# Nanobody design against an Aeromicrobium DUF192 domain-containing protein

Target sequence: MTRLIVDGRDVAPVEIADTARSRRRGLLGRDGIDGALWLRPCRHVHGLRMRFDLDIAHVTRSGHVIAVDVLRRNRLGSFQRGTASIIEAERGAFEQWGLVAGSHVAAEPAS

Starting nanobody, numbered sequentially: EVQLVESGGGQVETGGSLRLSCQASGSTSDLILMAWFRQRPGKEREFVATILLDGDFTTYGSSVKGRFTISRDNAKSTVYLQMNSLKPEDTAVYYCYAASEMNESWGQGTQVTVSS

Folding the sequences together gives this model.
């Protein structure tokens, strides 16, 4: 079981999508997610065919959050310079976790 | 790298129709979607329509829904924008857009002018 770490704090479960199939699937067909989905490598996401709105974070190779945004259903995301991976969660989750531009993020096994 | 070439722009009277084409070439196998954007005089570039290349799901900007249709051929290299019931407000440079998980590409744009 993998956990999302934000600025050294364990905040939520995280699913890792690191195969082409899992990244293309994303959260399609779901009505929500407990925690986050971390897509890597990935520099662009979209909300087409999604059933709910997302918080998205653009993350560098070193785990630095460059930008956060809300991705509405059936909208396209934007590209950000320096993105190596993207974290997705239900809209509003990042506020609860304190995940903002400038945060450091990691994925760690549960202890 | 993906290159995009638009065609089909021109001048048309209010109420008329035009069909834009965009041909993609280069490393197209990783593309996830193609789209059209436009830039009206004095405005920022705005979303018009998009199509997912896996399953052909489409969505539209509110100002064009019901009048414009995005489609593609089976080769996945060409998308079209059928523009019906054109209004002077549709006068713009129309840009083809393509994206993968890692990269995006823009066309150079094609002018559409709708006269009253």
């Amino acid at each position: 079981m993998t956990r999302l770490i934000v600025d050294g704090r364990d905040v939520a479960p995280v699913e890792i999508a690191d195969t082409a199939r899992s990244r293309r699937r994303g959260l399609l067909g779901r009505d929500g997610i407990d925690g986050a989905l971390w897509l890597r490598p990935c520099r662009h996401v979209h909300g087409l065919r999604m059933r709910f709105d997302l918080d998205i974070a653009h993350v560098t190779r070193s785990g630095h959050v460059i930008a956060v945004d809300v991705l509405r259903r059936n909208r396209l995301g934007s590209f950000q310079r320096g993105t190596a991976s993207i974290i997705e969660a239900e809209r509003g989750a990042f506020e609860q976790w304190g995940l903002v531009a400038g945060s450091h993020v990691a994925a760690e096994p549960a202890s | 790298e993906v290159q995009l070439v638009e065609s089909g722009g021109g001048q048309v009277e209010t109420g008329g129709s035009l069909r834009l084409s965009c041909q993609a070439s280069g490393s197209t196998s990783d593309l996830i979607l193609m789209a059209w954007f436009r830039q009206r005089p004095g405005k920022e570039r705005e979303f018009v329509a998009t199509i997912l290349l896996d399953g052909d799901f489409t969505t539209y900007g509110s100002s064009v829904k019901g009048r414009f249709t995005i489609s593609r051929d089976n080769a996945k290299s060409t998308v079209y924008l059928q523009m019906n019931s054109l209004k002077p407000e549709d006068t713009a440079v129309y840009y083809c857009y393509a994206a993968s998980e890692m990269n995006e590409s823009w066309g150079q744009g094609t002018q559409v002018t709708v006269s009253s």

All structures and binding effects here were computed, and none was measured.

## CDR2 and its neighboring loops

Round 1 combined Asp54→Arg, Phe57→Tyr and Asn103→Ser in the nanobody. In CDR2, Asp54 grazed target Arg49 and Phe57 lay against target Leu48, Arg49 and Asn74, while Asn103 in CDR3 brushed target Arg43 and Phe79. As far as binding goes, the set was predicted to be highly detrimental. No reliable pose emerged. A new positive charge near the target's arginines may have been repelled.

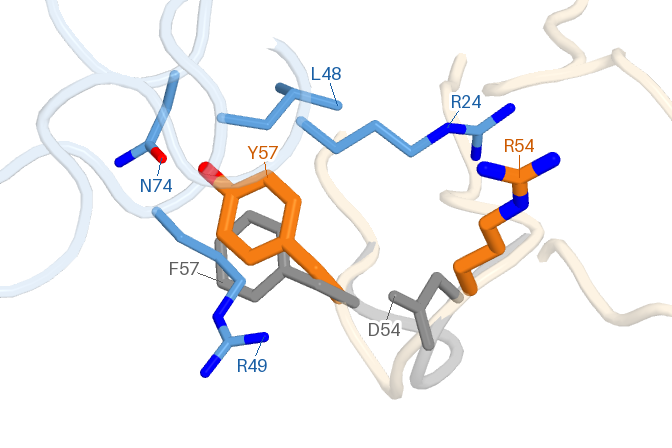
Phe57→Tyr and Asp54→Arg overlaid on the baseline pose near target Arg24, Leu48, Arg49 and Asn74, with old side chains gray, new ones orange and target residues blue. Throughout, dashed lines are the polar contacts of just the one model drawn; the text counts only contacts that most of the models share.

Round 2 tried Ile32→Tyr, Tyr97→Ile and Met102→Val. Ile32 in CDR1 skimmed target His46, and Tyr97 in CDR3 skimmed target His44, Leu76 and Phe79. Met102 rested on target Pro41, Cys42 and Arg43, with a backbone hydrogen bond to the last. These changes were expected to weaken the complex greatly. The pose was uncertain, but valine plausibly lacked methionine's reach.

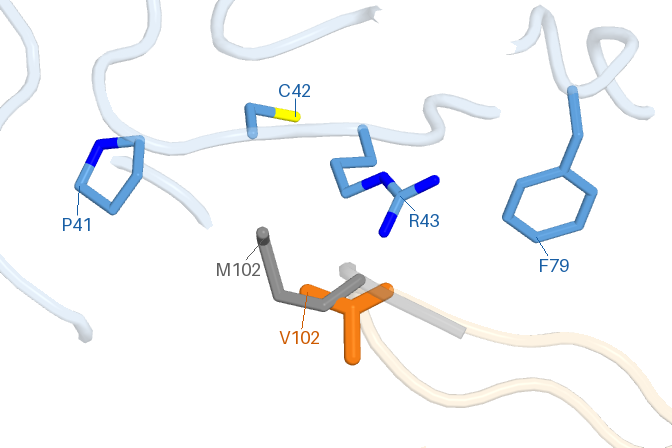
Met102→Val beside target Pro41, Cys42, Arg43 and Phe79.

Round 3 made Ser29→Asn, Leu33→Tyr and Leu52→Phe. Ser29 had no stable contact, Leu33 in CDR1 met target His46 and Leu76, and Leu52 in CDR2 met target His46, Leu48 and Arg49. The variant probably bound worse, by the prediction. It could not be placed with confidence, and two added rings may have crowded the surface around target His46.

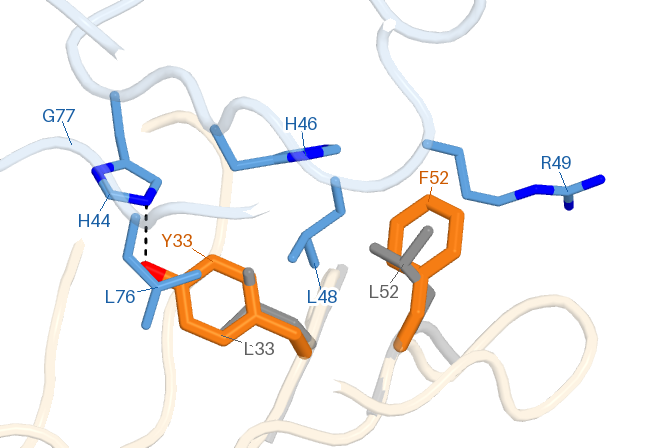
Leu33→Tyr and Leu52→Phe near target His46, Leu48, Arg49 and Leu76.

Round 4 brought Leu31→Arg, Phe57→Gln and Glu101→Arg. Leu31 made no lasting contact, and Phe57 covered target Leu48, Arg49 and Asn74. Glu101 in CDR3 packed and formed a salt bridge with target Arg23, and its backbone paired with that of target Arg43 and His44. With these changes, the modelled interaction was severely undermined. No dependable pose resulted, though putting arginine opposite arginine was a likely cost.

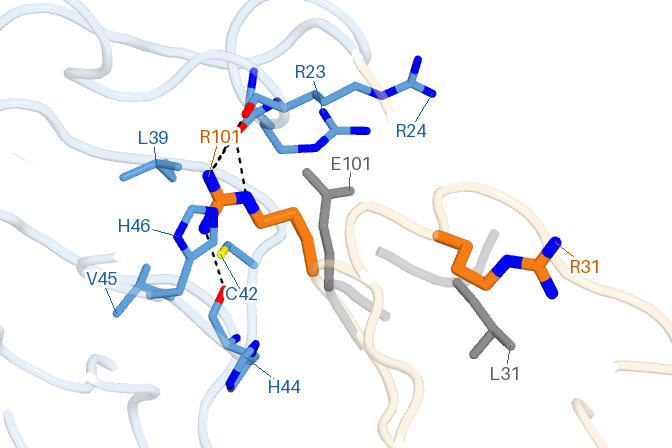
Glu101→Arg and Leu31→Arg near target Arg23, Arg24, Cys42 and His44.

Round 5 paired Leu52→Ile and Phe57→Tyr, both over target Leu48 and Arg49, with Met102→Phe at target Pro41, Cys42 and Arg43. For binding, the computed effect was strongly detrimental. The binder's placement was unclear. Isoleucine's earlier branching or phenylalanine's rigid ring could have spoiled the fit.

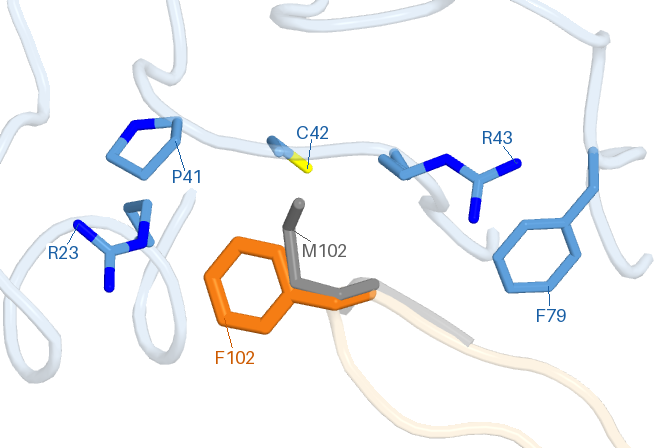
Met102→Phe near target Pro41, Cys42, Arg43 and Phe79.

Round 6 introduced Ile32→Gln, Thr50→Lys and Met102→Arg. Ile32 grazed target His46, Thr50 in CDR2 sat on target Leu48 and Leu76, and Met102 lay along target Pro41 to Arg43. The trio was expected to leave a much weaker complex. Without a trustworthy pose, chemistry suggested two problems: a charged lysine against leucines, and an arginine beside target Arg43.

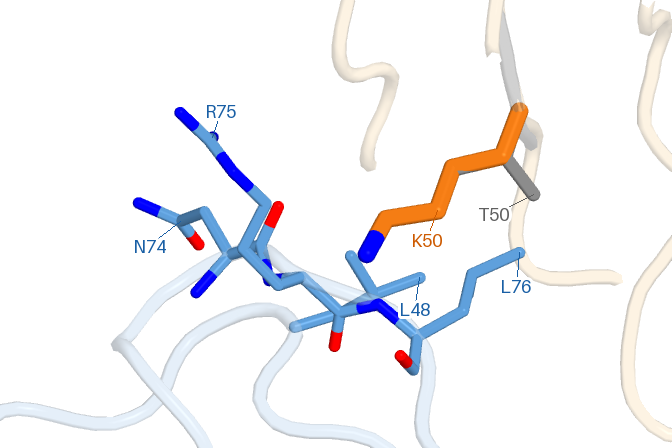
Thr50→Lys overlaid on the baseline pose near target Leu48, Asn74, Arg75 and Leu76.

## CDR3 and the surface around target His44

Round 7 tested Leu31→Val, Tyr97→Ile and Glu101→Tyr. Leu31 had no steady partner, Tyr97 lightly touched target His44, Leu76 and Phe79, and Glu101 held the salt bridge to target Arg23. This variant was predicted to bind far worse and found no convincing pose. Tyrosine may have been too bulky at 101, or the ring at 97 may have supported the loop.

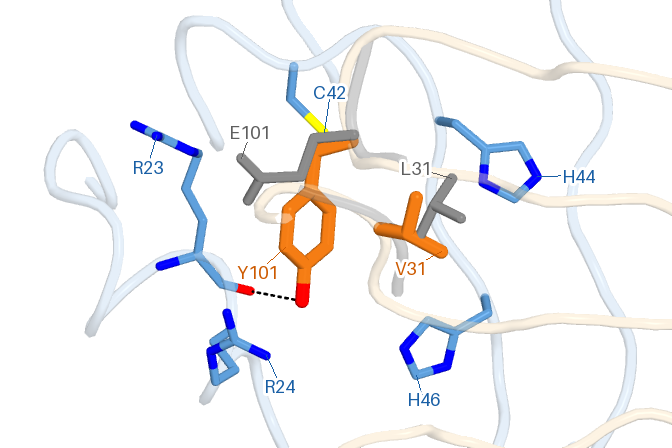
Glu101→Tyr and Leu31→Val near target Arg23, Arg24, Cys42 and His44.

Round 8 combined Ile32→Met, Phe57→Met and Asn103→Lys. Ile32 brushed target His46, Asn103 brushed target Arg43 and Phe79, and Phe57 covered target Leu48, Arg49 and Asn74. The changes badly undermined the computed interaction. The pose was unresolved, leaving the lost ring and the extra positive charge as possible causes.

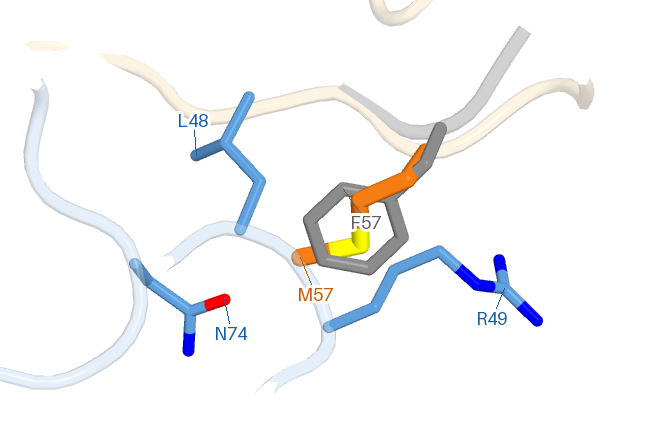
Phe57→Met beside target Leu48, Arg49 and Asn74.

Round 9 made the single change Ser100→Asn in CDR3, where serine made glancing contact with target His44 and Phe79. As far as predicted binding goes, it was beneficial, and the variant became the baseline. Asn100 grazed only target His44, and Glu101 stopped packing against target Arg23 while keeping the salt bridge. These contacts did not explain the gain, which might reflect the loop's shape.

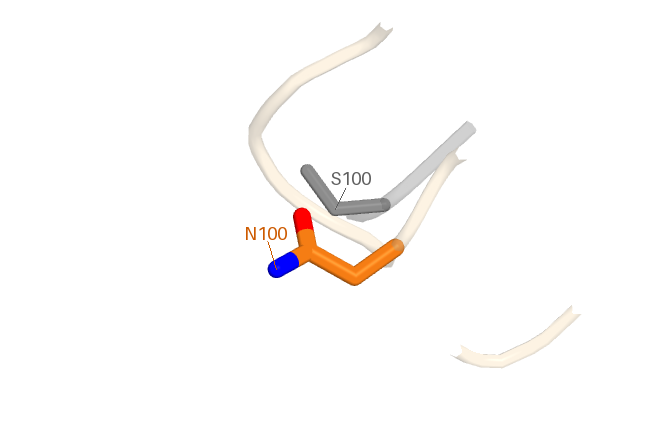
Ser100→Asn, with no target residue near enough to be drawn.

## The target's Arg23, Arg24 and Arg49

Round 10 added Ile32→Val, Gly55→Asp and Glu101→Leu. Ile32 skimmed target His46, Gly55 in CDR2 had no stable contact, and Glu101 had its salt bridge and backbone pairing. The set was expected to strengthen the complex, and all three changes were kept.

Asp55 packed against target Arg49 and formed a salt bridge with it. Leu101 gave up the bridge to target Arg23 but packed on that residue and Cys42, preserving the backbone pairing. Val32 grazed target Arg24 and His46, and Leu31 gained a backbone hydrogen bond to target Arg24. The new charge pair and nonpolar packing could both have helped, though neither was isolated.

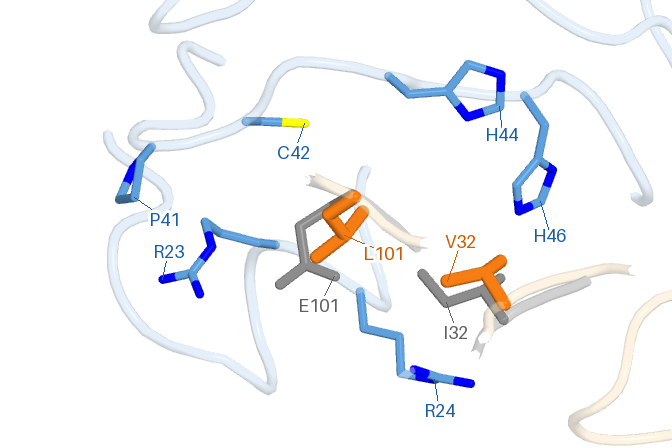
Glu101→Leu and Ile32→Val near target Arg23, Arg24, Cys42 and His46.

Round 11 tried Leu31→Pro, Asp55→Glu and Ala99→Gly. Leu31's backbone bonded to target Arg24, Asp55 paired with target Arg49, and Ala99 in CDR3 brushed target His44 and Phe79. The variant probably bound much worse, according to the model. Glu55 kept the salt bridge, but Pro31 and Gly99 made no steady contact. Leu101 gained packing on target Arg24, while framework Phe47 left target Leu76. Proline may have distorted CDR1, and glycine may have loosened CDR3.

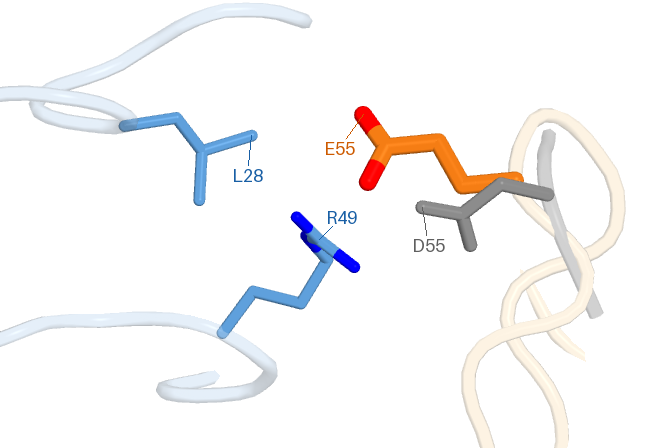
Asp55→Glu near target Leu28 and Arg49.

## The patch around target Leu48 and Asn74

Round 12 made Leu33→Val, Phe57→Tyr and Thr59→Val. Leu33 rested on target His46 and Leu76, Phe57 on target Leu48, Arg49 and Asn74, and Thr59 in CDR2 on target Asn74. With these changes, the predicted interaction was reinforced, and they entered the baseline.

Val33 and Tyr57 kept the old contacts, and Tyr57 added a hydrogen bond to target Asn74. Val59 touched target Leu48 as well as Asn74, although Phe47 lost its contact with target Leu76. Swapping threonine's hydroxyl for a methyl plausibly suited the neighboring leucine.

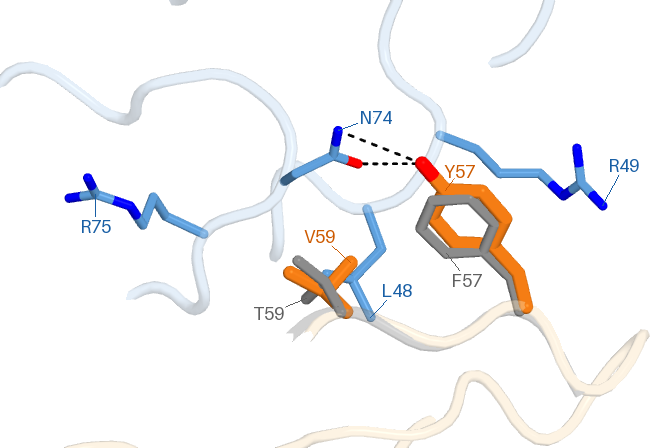
Phe57→Tyr and Thr59→Val near target Leu48, Arg49 and Asn74.

Round 13 made only Tyr57→Phe, removing the hydroxyl from the ring that hydrogen-bonded to target Asn74. For binding, the change was computed to be roughly neutral, and the baseline kept tyrosine. Phe57 lost the bond but retained the packing. The previous gain therefore probably came from Val33, Val59 or both, and tyrosine was an unlikely culprit in rounds 1 and 5.

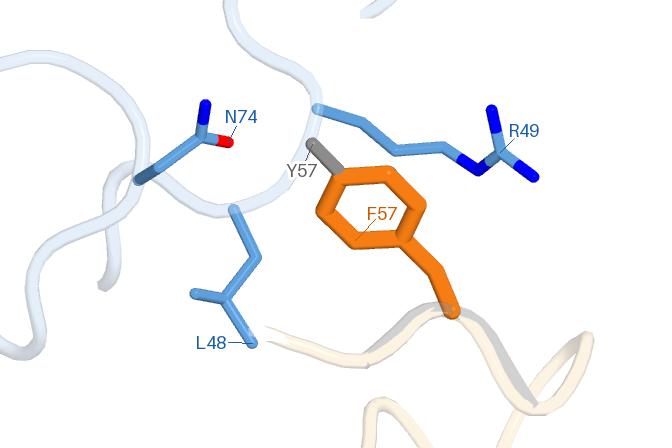
Tyr57→Phe beside target Leu48, Arg49 and Asn74.

Round 14 combined Tyr57→Gln, Asn103→Asp and Glu104→Ser. Tyr57 covered target Leu48, Arg49 and Asn74, Asn103 skimmed target Arg43 and Phe79, and Glu104 in CDR3 leaned on target Phe79. These changes were expected to weaken the complex sharply. No credible pose was found, but glutamine and serine both offered less surface for packing.

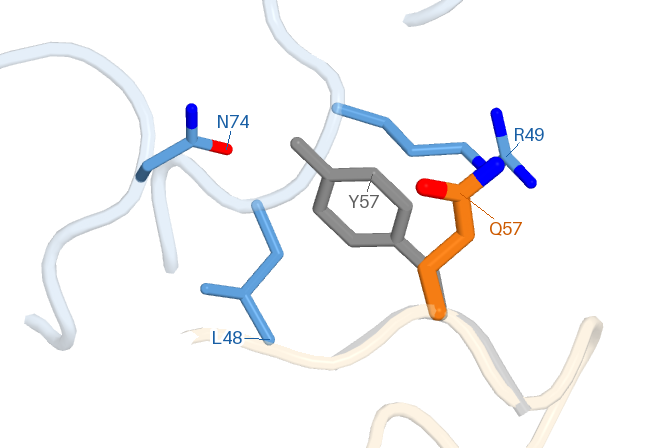
Tyr57→Gln overlaid on the baseline pose near target Leu48, Arg49 and Asn74.

Round 15 tested Tyr57→Trp, Leu101→Pro and Asn103→Gln. Tyr57 and Asn103 had the contacts just described, and Leu101 lay against target Arg23 and Cys42. The model suggested that this variant bound worse.

Trp57 touched only target Arg49, perhaps because the larger ring fitted poorly. Pro101 kept the backbone pairing but traded target Cys42 for Arg24, and Gln103 grazed only target Phe79. Leu31 lost its bond to target Arg24. New contacts from Val32 to target Arg24, and from Tyr97 to target His44 and Leu76, evidently did not compensate.

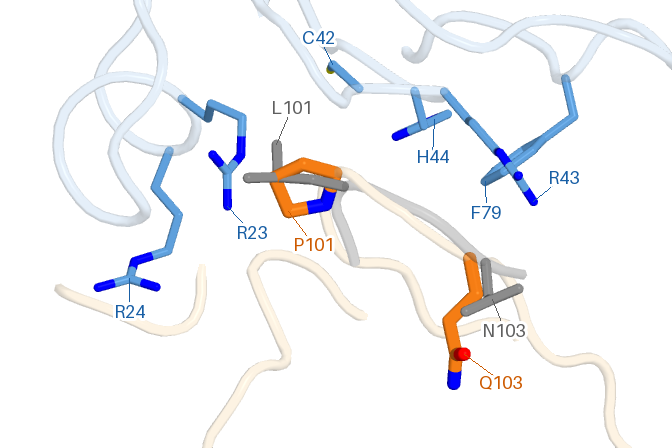
Leu101→Pro and Asn103→Gln near target Arg23, Arg24, Cys42 and Phe79.

## CDR1 and CDR3 from target Leu76 to Arg24

Round 16 brought Val32→Pro, Ala35→Val and Tyr97→Ile. All three had only light contacts: Val32 with target Arg24 and His46, Ala35 in CDR1 with target Leu76, and Tyr97 with target His44, Leu76 and Phe79. The modelled interaction was heavily undermined, with no reliable pose. Such slight contacts explained little, so the changes may have disturbed the nanobody's own shape.

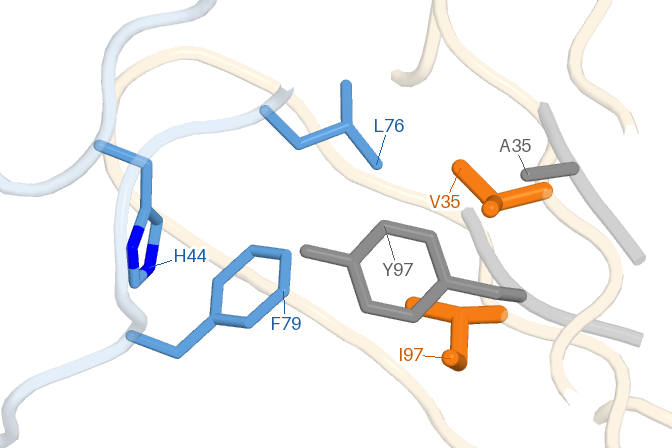
Tyr97→Ile and Ala35→Val near target His44, Leu76 and Phe79.

Round 17 tried Leu31→Tyr, Asp54→Leu and Leu101→Tyr. In this baseline, Leu31's backbone bonded to target Arg24, Asp54 formed a salt bridge with that arginine, and Leu101 packed on target Arg23 and Cys42. As far as binding goes, the predicted effect was detrimental.

Tyr31 and Tyr101 kept their backbone bonds, but Tyr101 lost target Cys42. Leu54 merely brushed target Leu28, and Asp30 lost its backbone bond to target Arg24. A looser hold on that arginine probably contributed.

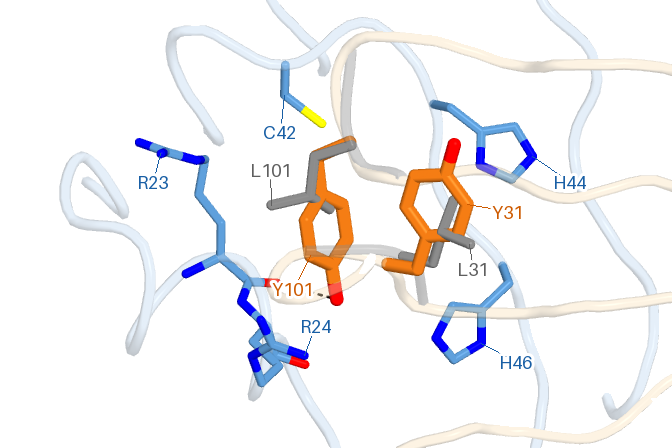
Leu101→Tyr and Leu31→Tyr near target Arg23, Arg24, Cys42 and His44.

## What the target wants from a binder

The best design came from round 12 and was predicted to bind far better than the start, with a confidently modelled interface. It carried Ile32→Val, Leu33→Val, Gly55→Asp, Phe57→Tyr, Thr59→Val, Ser100→Asn and Glu101→Leu.

Final sequence: EVQLVESGGGQVETGGSLRLSCQASGSTSDLVVMAWFRQRPGKEREFVATILLDDDYTVYGSSVKGRFTISRDNAKSTVYLQMNSLKPEDTAVYYCYAANLMNESWGQGTQVTVSS

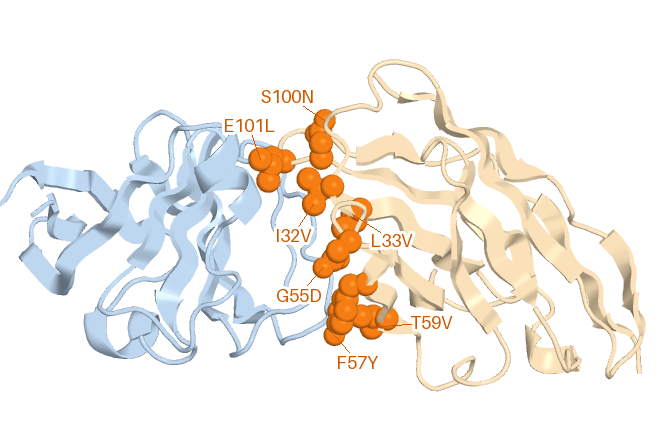
The final complex, with the target pale blue, the binder pale orange and side chains that differ from the start as orange spheres.

The predictions favor compact, mostly nonpolar side chains over target His46, Leu48 and Leu76, supplied by binder Val33, Thr50, Leu52 and Val59 alongside framework Phe37. Binder position 57 suits phenylalanine or tyrosine about equally. They also favor acids at binder 54 and 55, facing target Arg24 and Arg49, and a CDR1 backbone that can bond to target Arg24 through positions 30 and 31.

In CDR3, the favored arrangement pairs the backbone of binder 101 with target Arg43 and His44, with leucine packing on target Arg23 and Cys42. Binder Met102 covers target Pro41 to Arg43, Ala99 and Glu104 meet target Phe79, and Asn100 is preferred to serine for unclear reasons.

The predictions argue against added positive charges, larger rings at binder 33, 52, 57 or 101, prolines in the contacting loops, and replacing Tyr97 or Met102. These warnings all rest on combined changes, so each is tentative on its own.